A 70-residue minibinder against [ribosomal protein bS18]-alanine N-acetyltransferase

The target was [ribosomal protein bS18]-alanine N-acetyltransferase from Rhodobacterales, possibly a single domain of it. This enzyme acetylates the N-terminal alanine of ribosomal protein bS18.

Target sequence: MTPEALAALTHRAYRHLTPWSAAQFSQSLSNPHSLLATTEHAFVLGQIIVDEAEILALATDPDRQRTGEASRALTAFHTQAAARGATRVFLEVAAANDAARAFYSGQGYTRVGLRRAYYPRPDGTRDDAVIMSRSLP
Starting binder: MSIEPPPGGYTLVARVVDRDGNESTRLVRLDTEAEAEAVEEAAEVDIDAALAAPGIEFEDVEVTEIEVVR

Every structure and every outcome below was computed, and none was measured.

The modelled site on the target combined greasy and charged surface. Its strands offered I49, L56, F90, V112 and I131 beside the acids E52 and E54 and the bases R111 and R115, while its loops added W20 and R116. The starting binder met this surface with three stretches: its N-terminal loop, where I3 lay on the target's L56 and P5 on W20; its strand 2, residues 25 to 30; and its strand 3 with the flanking loops, residues 55 to 59. Each mutant below was built on the current lead and compared with it.

Mutant 1. The mutations were P5S, in the N-terminal loop, and R29N, in strand 2. The predicted effect was neutral, and the lead stayed. P5 had rested on the target's W20. R29 had touched L56 with its side chain, while its backbone bonded to E54, E92 and R115. The model gave no dependable placement for the mutant, so its contacts cannot explain the tie.

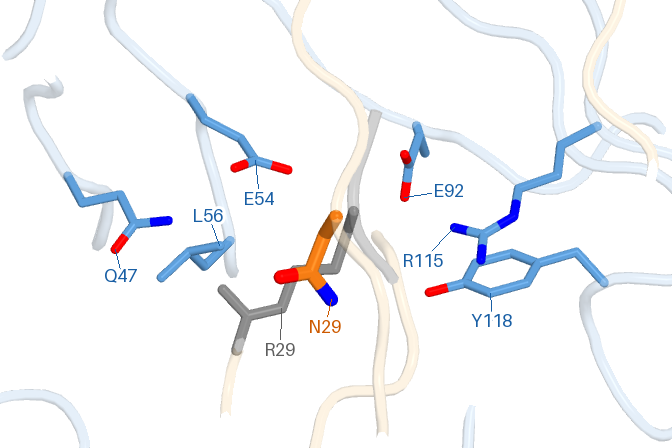
Close-up of R29N, with the old side chain in gray, the new one in orange and the target's Q47, E54, L56, E92, R115 and Y118 in blue. Dashes in these pictures mark polar contacts in a single prediction; the text counts only contacts that most of the models share.

Mutant 2. E4Q, in the N-terminal loop, was joined by F58R, in strand 3. The pair was disfavored by the calculation, and the lead was kept. E4 had only brushed the target's T18 and W20, whereas F58 had lain against I131. A charged arginine is a poor match for that greasy isoleucine, which may explain the loss, but the mutant's pose was too uncertain to show it.

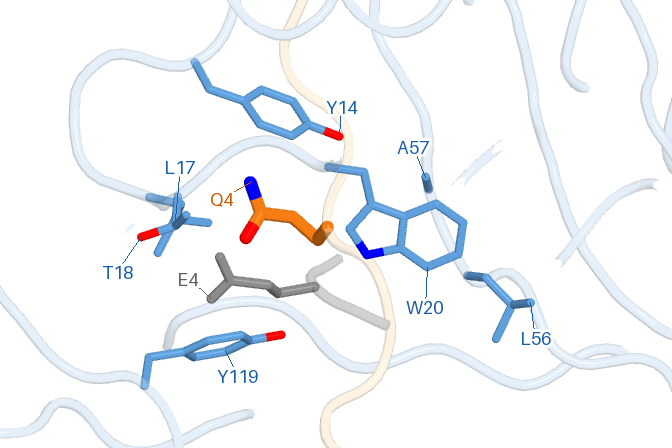
Close-up of E4Q, laid onto the earlier design's pose, near the target's Y14, L17, T18, W20, L56, A57 and Y119.

Mutant 3. Three mutations came together: R26P and L27M in strand 2, and E59Y in the loop after strand 3. It scored level with the current lead, which was retained. P26 kept the target's F90 but lost V112, and M27 touched I49, E52, A53 and E54 instead of E52 and F90. Y59 gave up the salt bridge with R111 yet still hydrogen-bonded to it, and its backbone stayed paired with V112. These substitute contacts probably balanced the losses.

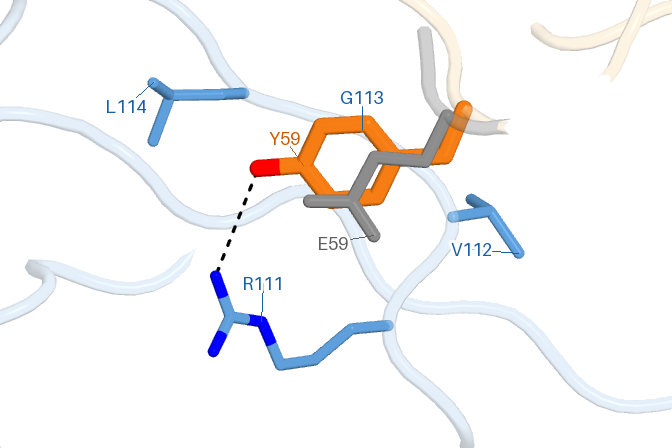
Close-up of E59Y with the target's R111, V112, G113 and L114.

Mutant 4. A49L, in helix 2, was combined with E57T, in strand 3. The calculation saw no real difference, so the lead did not change. Residue 49 had no steady target contact before or after. T57 lost E57's salt bridge with the target's R116 but kept the backbone pairing with L114, which suggests that the salt bridge was worth little here.

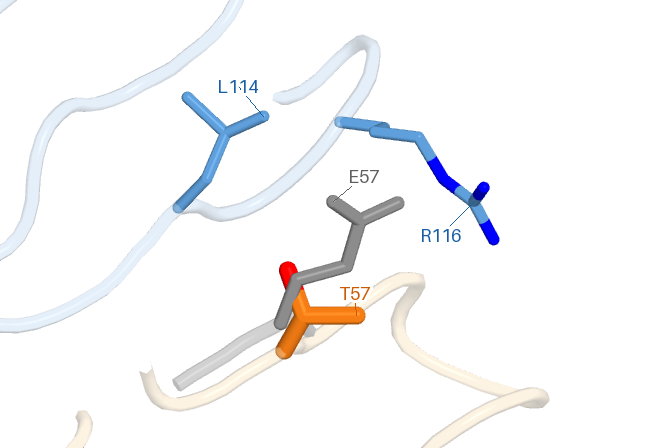
Close-up of E57T with the target's L114 and R116.

Mutant 5. This mutant carried R29Q in strand 2, with I56M and E57M in strand 3. It was predicted to bind more weakly than the current lead, which stood. R29 had reached the target's L56, I56 had covered R115, and E57 had bridged to R116. Glutamine lacks arginine's charge, a possible handicap near the target's acids, but no reliable pose emerged and the three changes cannot be separated.

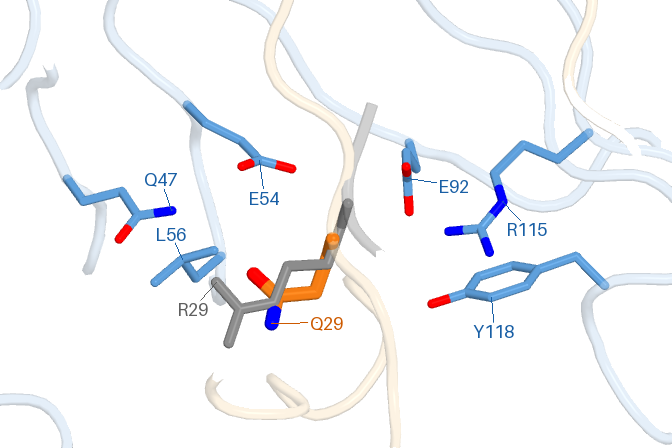
Close-up of R29Q with the target's Q47, E54, L56, E92, R115 and Y118.

Mutant 6. S2K and E4Q altered the N-terminal loop, and E57L altered strand 3. The outcome was a tie, and the lead remained in place. K2 lost S2's slight touch on the target's Y119, and Q4 grazed Q27 rather than T18 and W20. L57, like T57 before it, dropped the salt bridge with R116 and kept the backbone pairing with L114. Little of substance was lost, which fits the result.

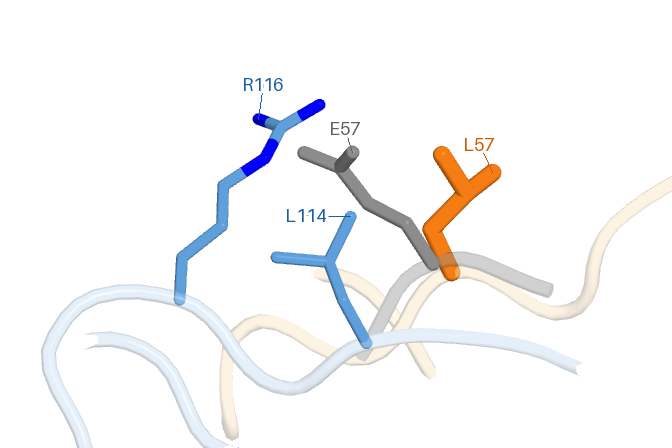
Close-up of E57L with the target's L114 and R116.

Mutant 7. S2N, in the N-terminal loop, was paired with R26I, in strand 2. The predicted effect was again neutral, and the lead was unchanged. N2 now lay on the target's Y14 and A59 and hydrogen-bonded to the backbone of T60, and neighboring M1 reached A70. Against that, I26 kept F90 but lost V112, and E59 no longer touched G113. Gains at one end may have offset losses at the other.

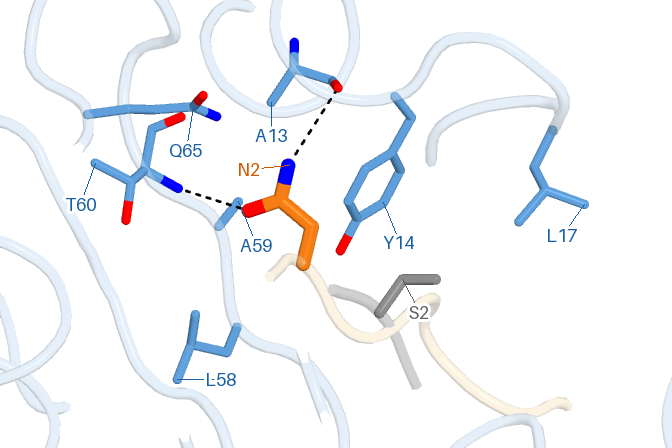
Close-up of S2N with the target's A13, Y14, L17, L58, A59, T60 and Q65.

Mutant 8. The mutations were R29A, in strand 2, and E35F, in helix 1. The predicted effect was negative, and the lead was kept. E35 had formed a salt bridge with the target's R115, and R29 had covered L56. Both replacements removed charge, and phenylalanine cannot make a salt bridge, a plausible cost. The mutant had no trustworthy pose to confirm this.

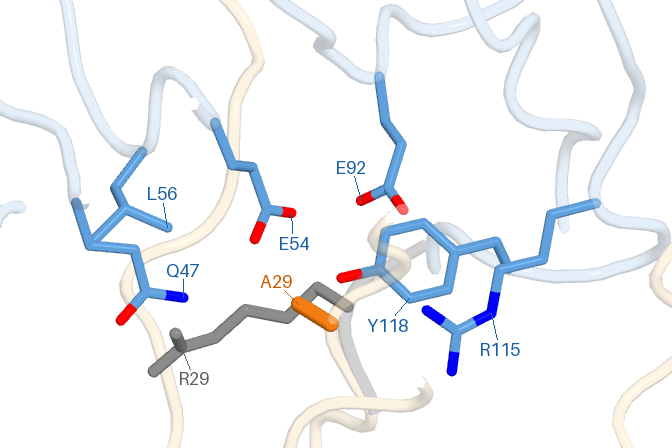
Close-up of R29A with the target's Q47, E54, L56, E92, R115 and Y118.

Mutant 9. L30Y in strand 2, E35D in helix 1 and F58Y in strand 3 were made together. The mutant was inferior by the score, and the lead held. D35 preserved the negative charge facing the target's R115 but on a shorter side chain, while Y58 put a polar hydroxyl on the ring that had lain against I131. Either might have hurt, but without a confident pose the cause stays open.

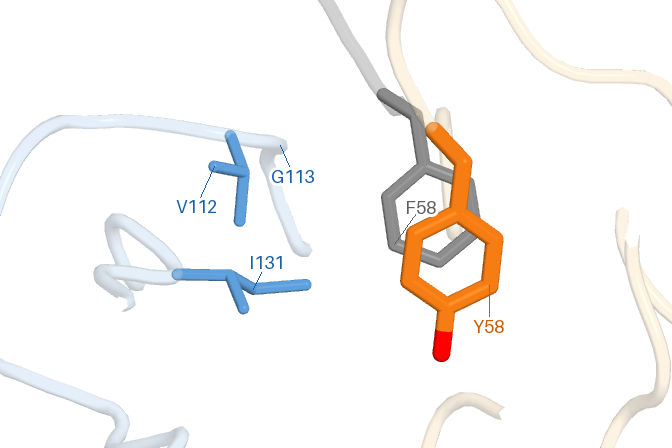
Close-up of F58Y with the target's V112, G113 and I131.

Mutant 10. M1I and I3F changed the N-terminal loop, and E59W changed the loop after strand 3. The computed ranking barely moved, and the lead stayed. I1 gained the target's L58, while F3 left L56 for T10 and Y14. W59 lost the salt bridge with R111 but still covered it, and its backbone pairing with V112 survived. New greasy contacts probably made up for the lost charge pair.

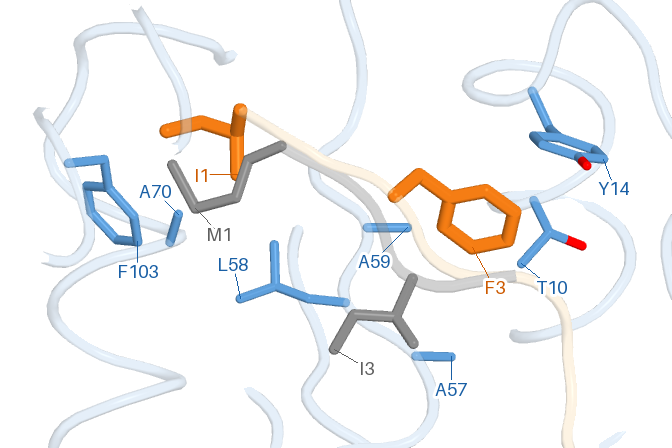
Close-up of I3F and M1I, with the old binder laid onto the new pose, beside the target's T10, Y14, A57, L58, A59, A70 and F103.

Mutant 11. L27M, in strand 2, came with I56L and F58E, in strand 3. The calculation disfavored the set, and the lead was retained. L27M had already appeared in a mutant that tied. F58E set a negative charge where an aromatic ring had met the target's I131, so it is the likelier culprit, though nothing isolated it and the pose was unreliable.

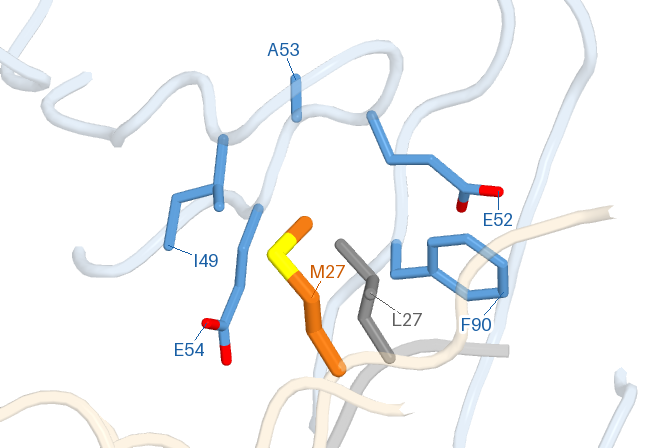
Close-up of L27M with the target's I49, E52, A53, E54 and F90.

Mutant 12. S2N returned in the N-terminal loop, this time with L30N in strand 2. The mutant was predicted to bind more tightly and became the current lead. The N2 side chain hydrogen-bonded to the backbone of the target's A13 and T60 and lay on Y14. N30 hydrogen-bonded to R115, which L30 had merely brushed. M1 also reached A70, and the backbones of M1 and I3 bonded to Y104 and Y14. The added polar contacts plausibly helped, but the two mutations were not separated.

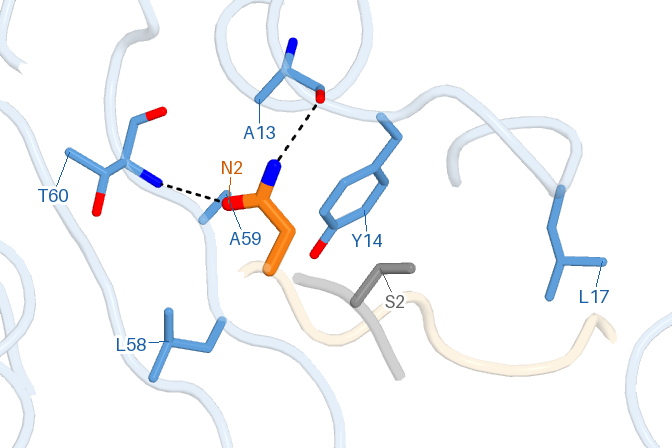
Close-up of S2N with the target's A13, Y14, L17, L58, A59 and T60.

Mutant 13. E4Y and P5S altered the N-terminal loop, and N30L restored the original leucine in strand 2. The predicted effect was strongly positive, and this mutant took over as the current lead. Y4 lay on the target's Y14, L17 and T18. S5 exchanged P5's contacts with Y14, W20 and A57 for backbone bonds to W20 and L56, while its side chain bonded to the backbone of L56. Proline is poorly suited to backbone hydrogen bonding, so its removal probably helped. The bond from N30 to R115 was lost without preventing the gain.

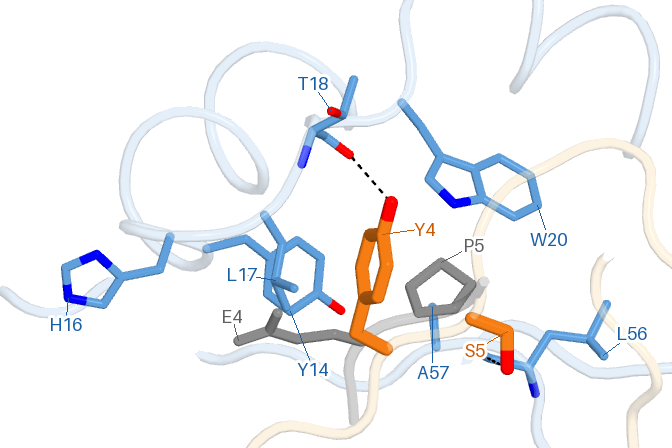
Close-up of E4Y and P5S with the target's Y14, H16, L17, T18, W20, L56 and A57.

Mutant 14. Y4E, in the N-terminal loop, was combined with R26L, in strand 2. The calculation disfavored it heavily, and the lead stood. E4 kept the target's Y14 and L17 but lost T18, and S5 lost its backbone pairing with L56. L26 held F90 but not V112, although it also removed a positive charge near the target's R88. The weakened loop contacts are a reasonable explanation, but the share of each mutation is unknown.

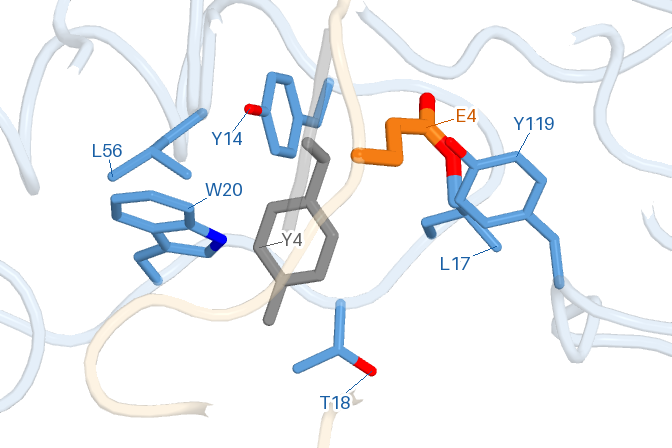
Close-up of Y4E with the target's Y14, L17, T18, W20, L56 and Y119.

Mutant 15. Y4S changed the N-terminal loop, E57R strand 3, and E59D the loop beyond it. The mutant was superior by the score and became the current lead. The small S4 side chain kept its bond to the backbone of the target's T18 and added one to W20. R57 lost the salt bridge with R116 but kept the backbone pairing with L114, and D59 retained both the salt bridge with R111 and the pairing with V112. The extra bond at S4 may have contributed, but the three mutations were never tested apart.

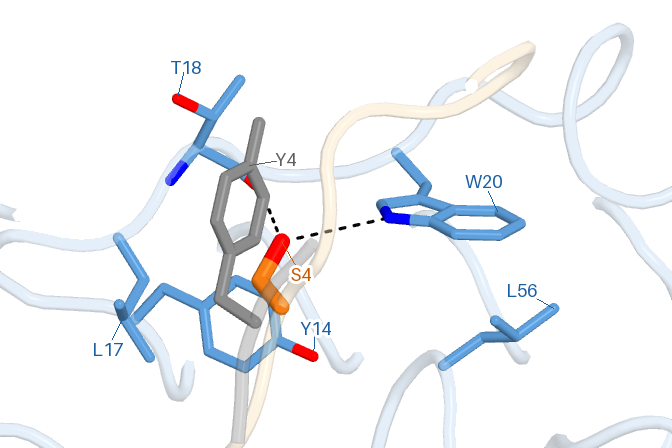
Close-up of Y4S with the target's Y14, L17, T18, W20 and L56.

Mutant 16. I3L and S4R fell in the N-terminal loop, and V69E in strand 4. The mutant was predicted to bind far more weakly, and the lead was kept. I3 had been buried among the target's I55, A57, L58, L91, V93 and Y104; L3 sat on Y14, L17, P19 and W20 instead. R4 gained salt bridges with E54 and E92 but came close to the like-charged R115. Those new charge pairs apparently did not repay the lost greasy contacts.

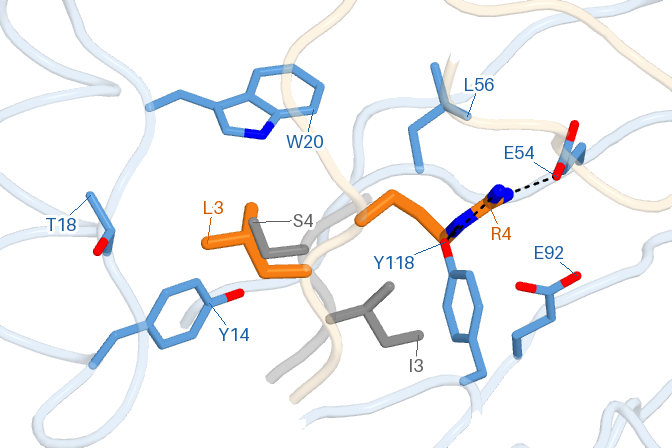
Close-up of I3L and S4R with the target's Y14, T18, W20, E54, L56, E92 and Y118.

Mutant 17. The mutations were I3V, in the N-terminal loop, and L27H, in strand 2. The predicted effect was strongly negative, so the lead did not change. V3 kept its backbone bonds to the target's Y14 and L58 but lost I55, A57 and L91, as might be expected of a smaller side chain. H27 kept E52 and F90 and even gained a hydrogen bond to E52. The shortfall at residue 3 is the clearer clue, though not an isolated one.

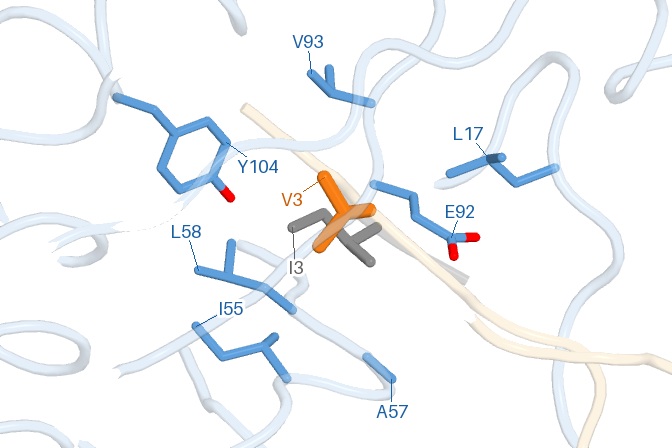
Close-up of I3V with the target's L17, I55, A57, L58, E92, V93 and Y104.

Mutant 18. N2A, in the N-terminal loop, was made with G55E, in the loop before strand 3. The calculation ranked it below the current lead, which remained. A2 still touched the target's Y14 but lost the side-chain bonds to the backbone of A13 and T60, which alanine cannot make. M1 also lost A70 and Y104. E55 gained contact with the oppositely charged R116, evidently too little to compensate.

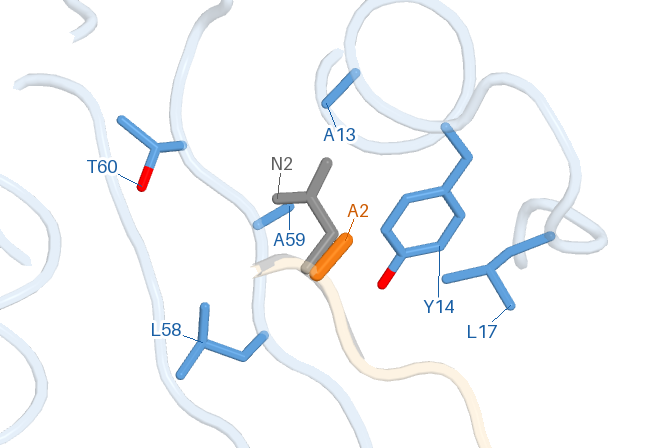
Close-up of N2A with the target's A13, Y14, L17, L58, A59 and T60.

The best design overall was mutant 15, computed to be far better than the starting binder. It differs from the start by S2N, E4S, P5S, E57R and E59D.

Final binder: MNISSPPGGYTLVARVVDRDGNESTRLVRLDTEAEAEAVEEAAEVDIDAALAAPGIRFDDVEVTEIEVVR

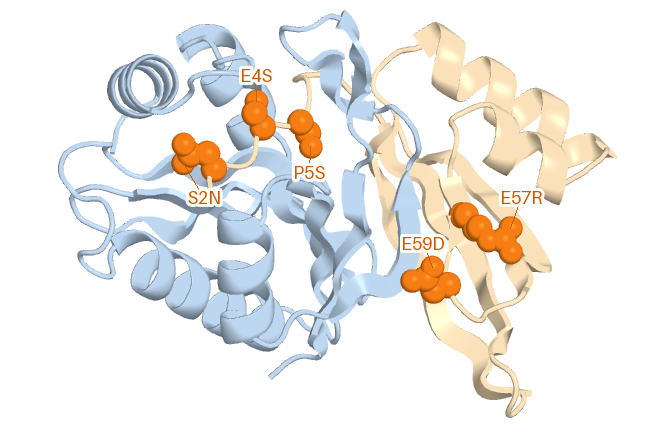
The whole final complex, with the target in pale blue, the binder in pale orange and the side chains that differ from the start shown as orange spheres.

What this target wants from a binder, as far as the predictions show, is a closely fitted N-terminal loop. They favor asparagine at position 2, bonding to the backbone of the target's A13 and T60, and isoleucine at position 3, filling the greasy pocket around L58, V93 and Y104. In the improved leads, leucine or valine at position 3 appeared only in much weaker mutants. Small, polar serines suit positions 4 and 5, beside W20 and L56; glutamate or arginine at position 4 accompanied large losses once S5 was in place.

Elsewhere, the predictions favor keeping phenylalanine at position 58 against I131, since arginine, tyrosine and glutamate there all came in weaker mutants. Glutamate at position 35, facing R115, is also best kept. Arginine at position 29 is the safer choice, though asparagine once tied. Position 57 is tolerant as long as its backbone pairs with L114, and position 59 accepts an acid facing R111 or a large aromatic ring. Most of these mutations were tested in company, so these lessons are leanings, not proofs.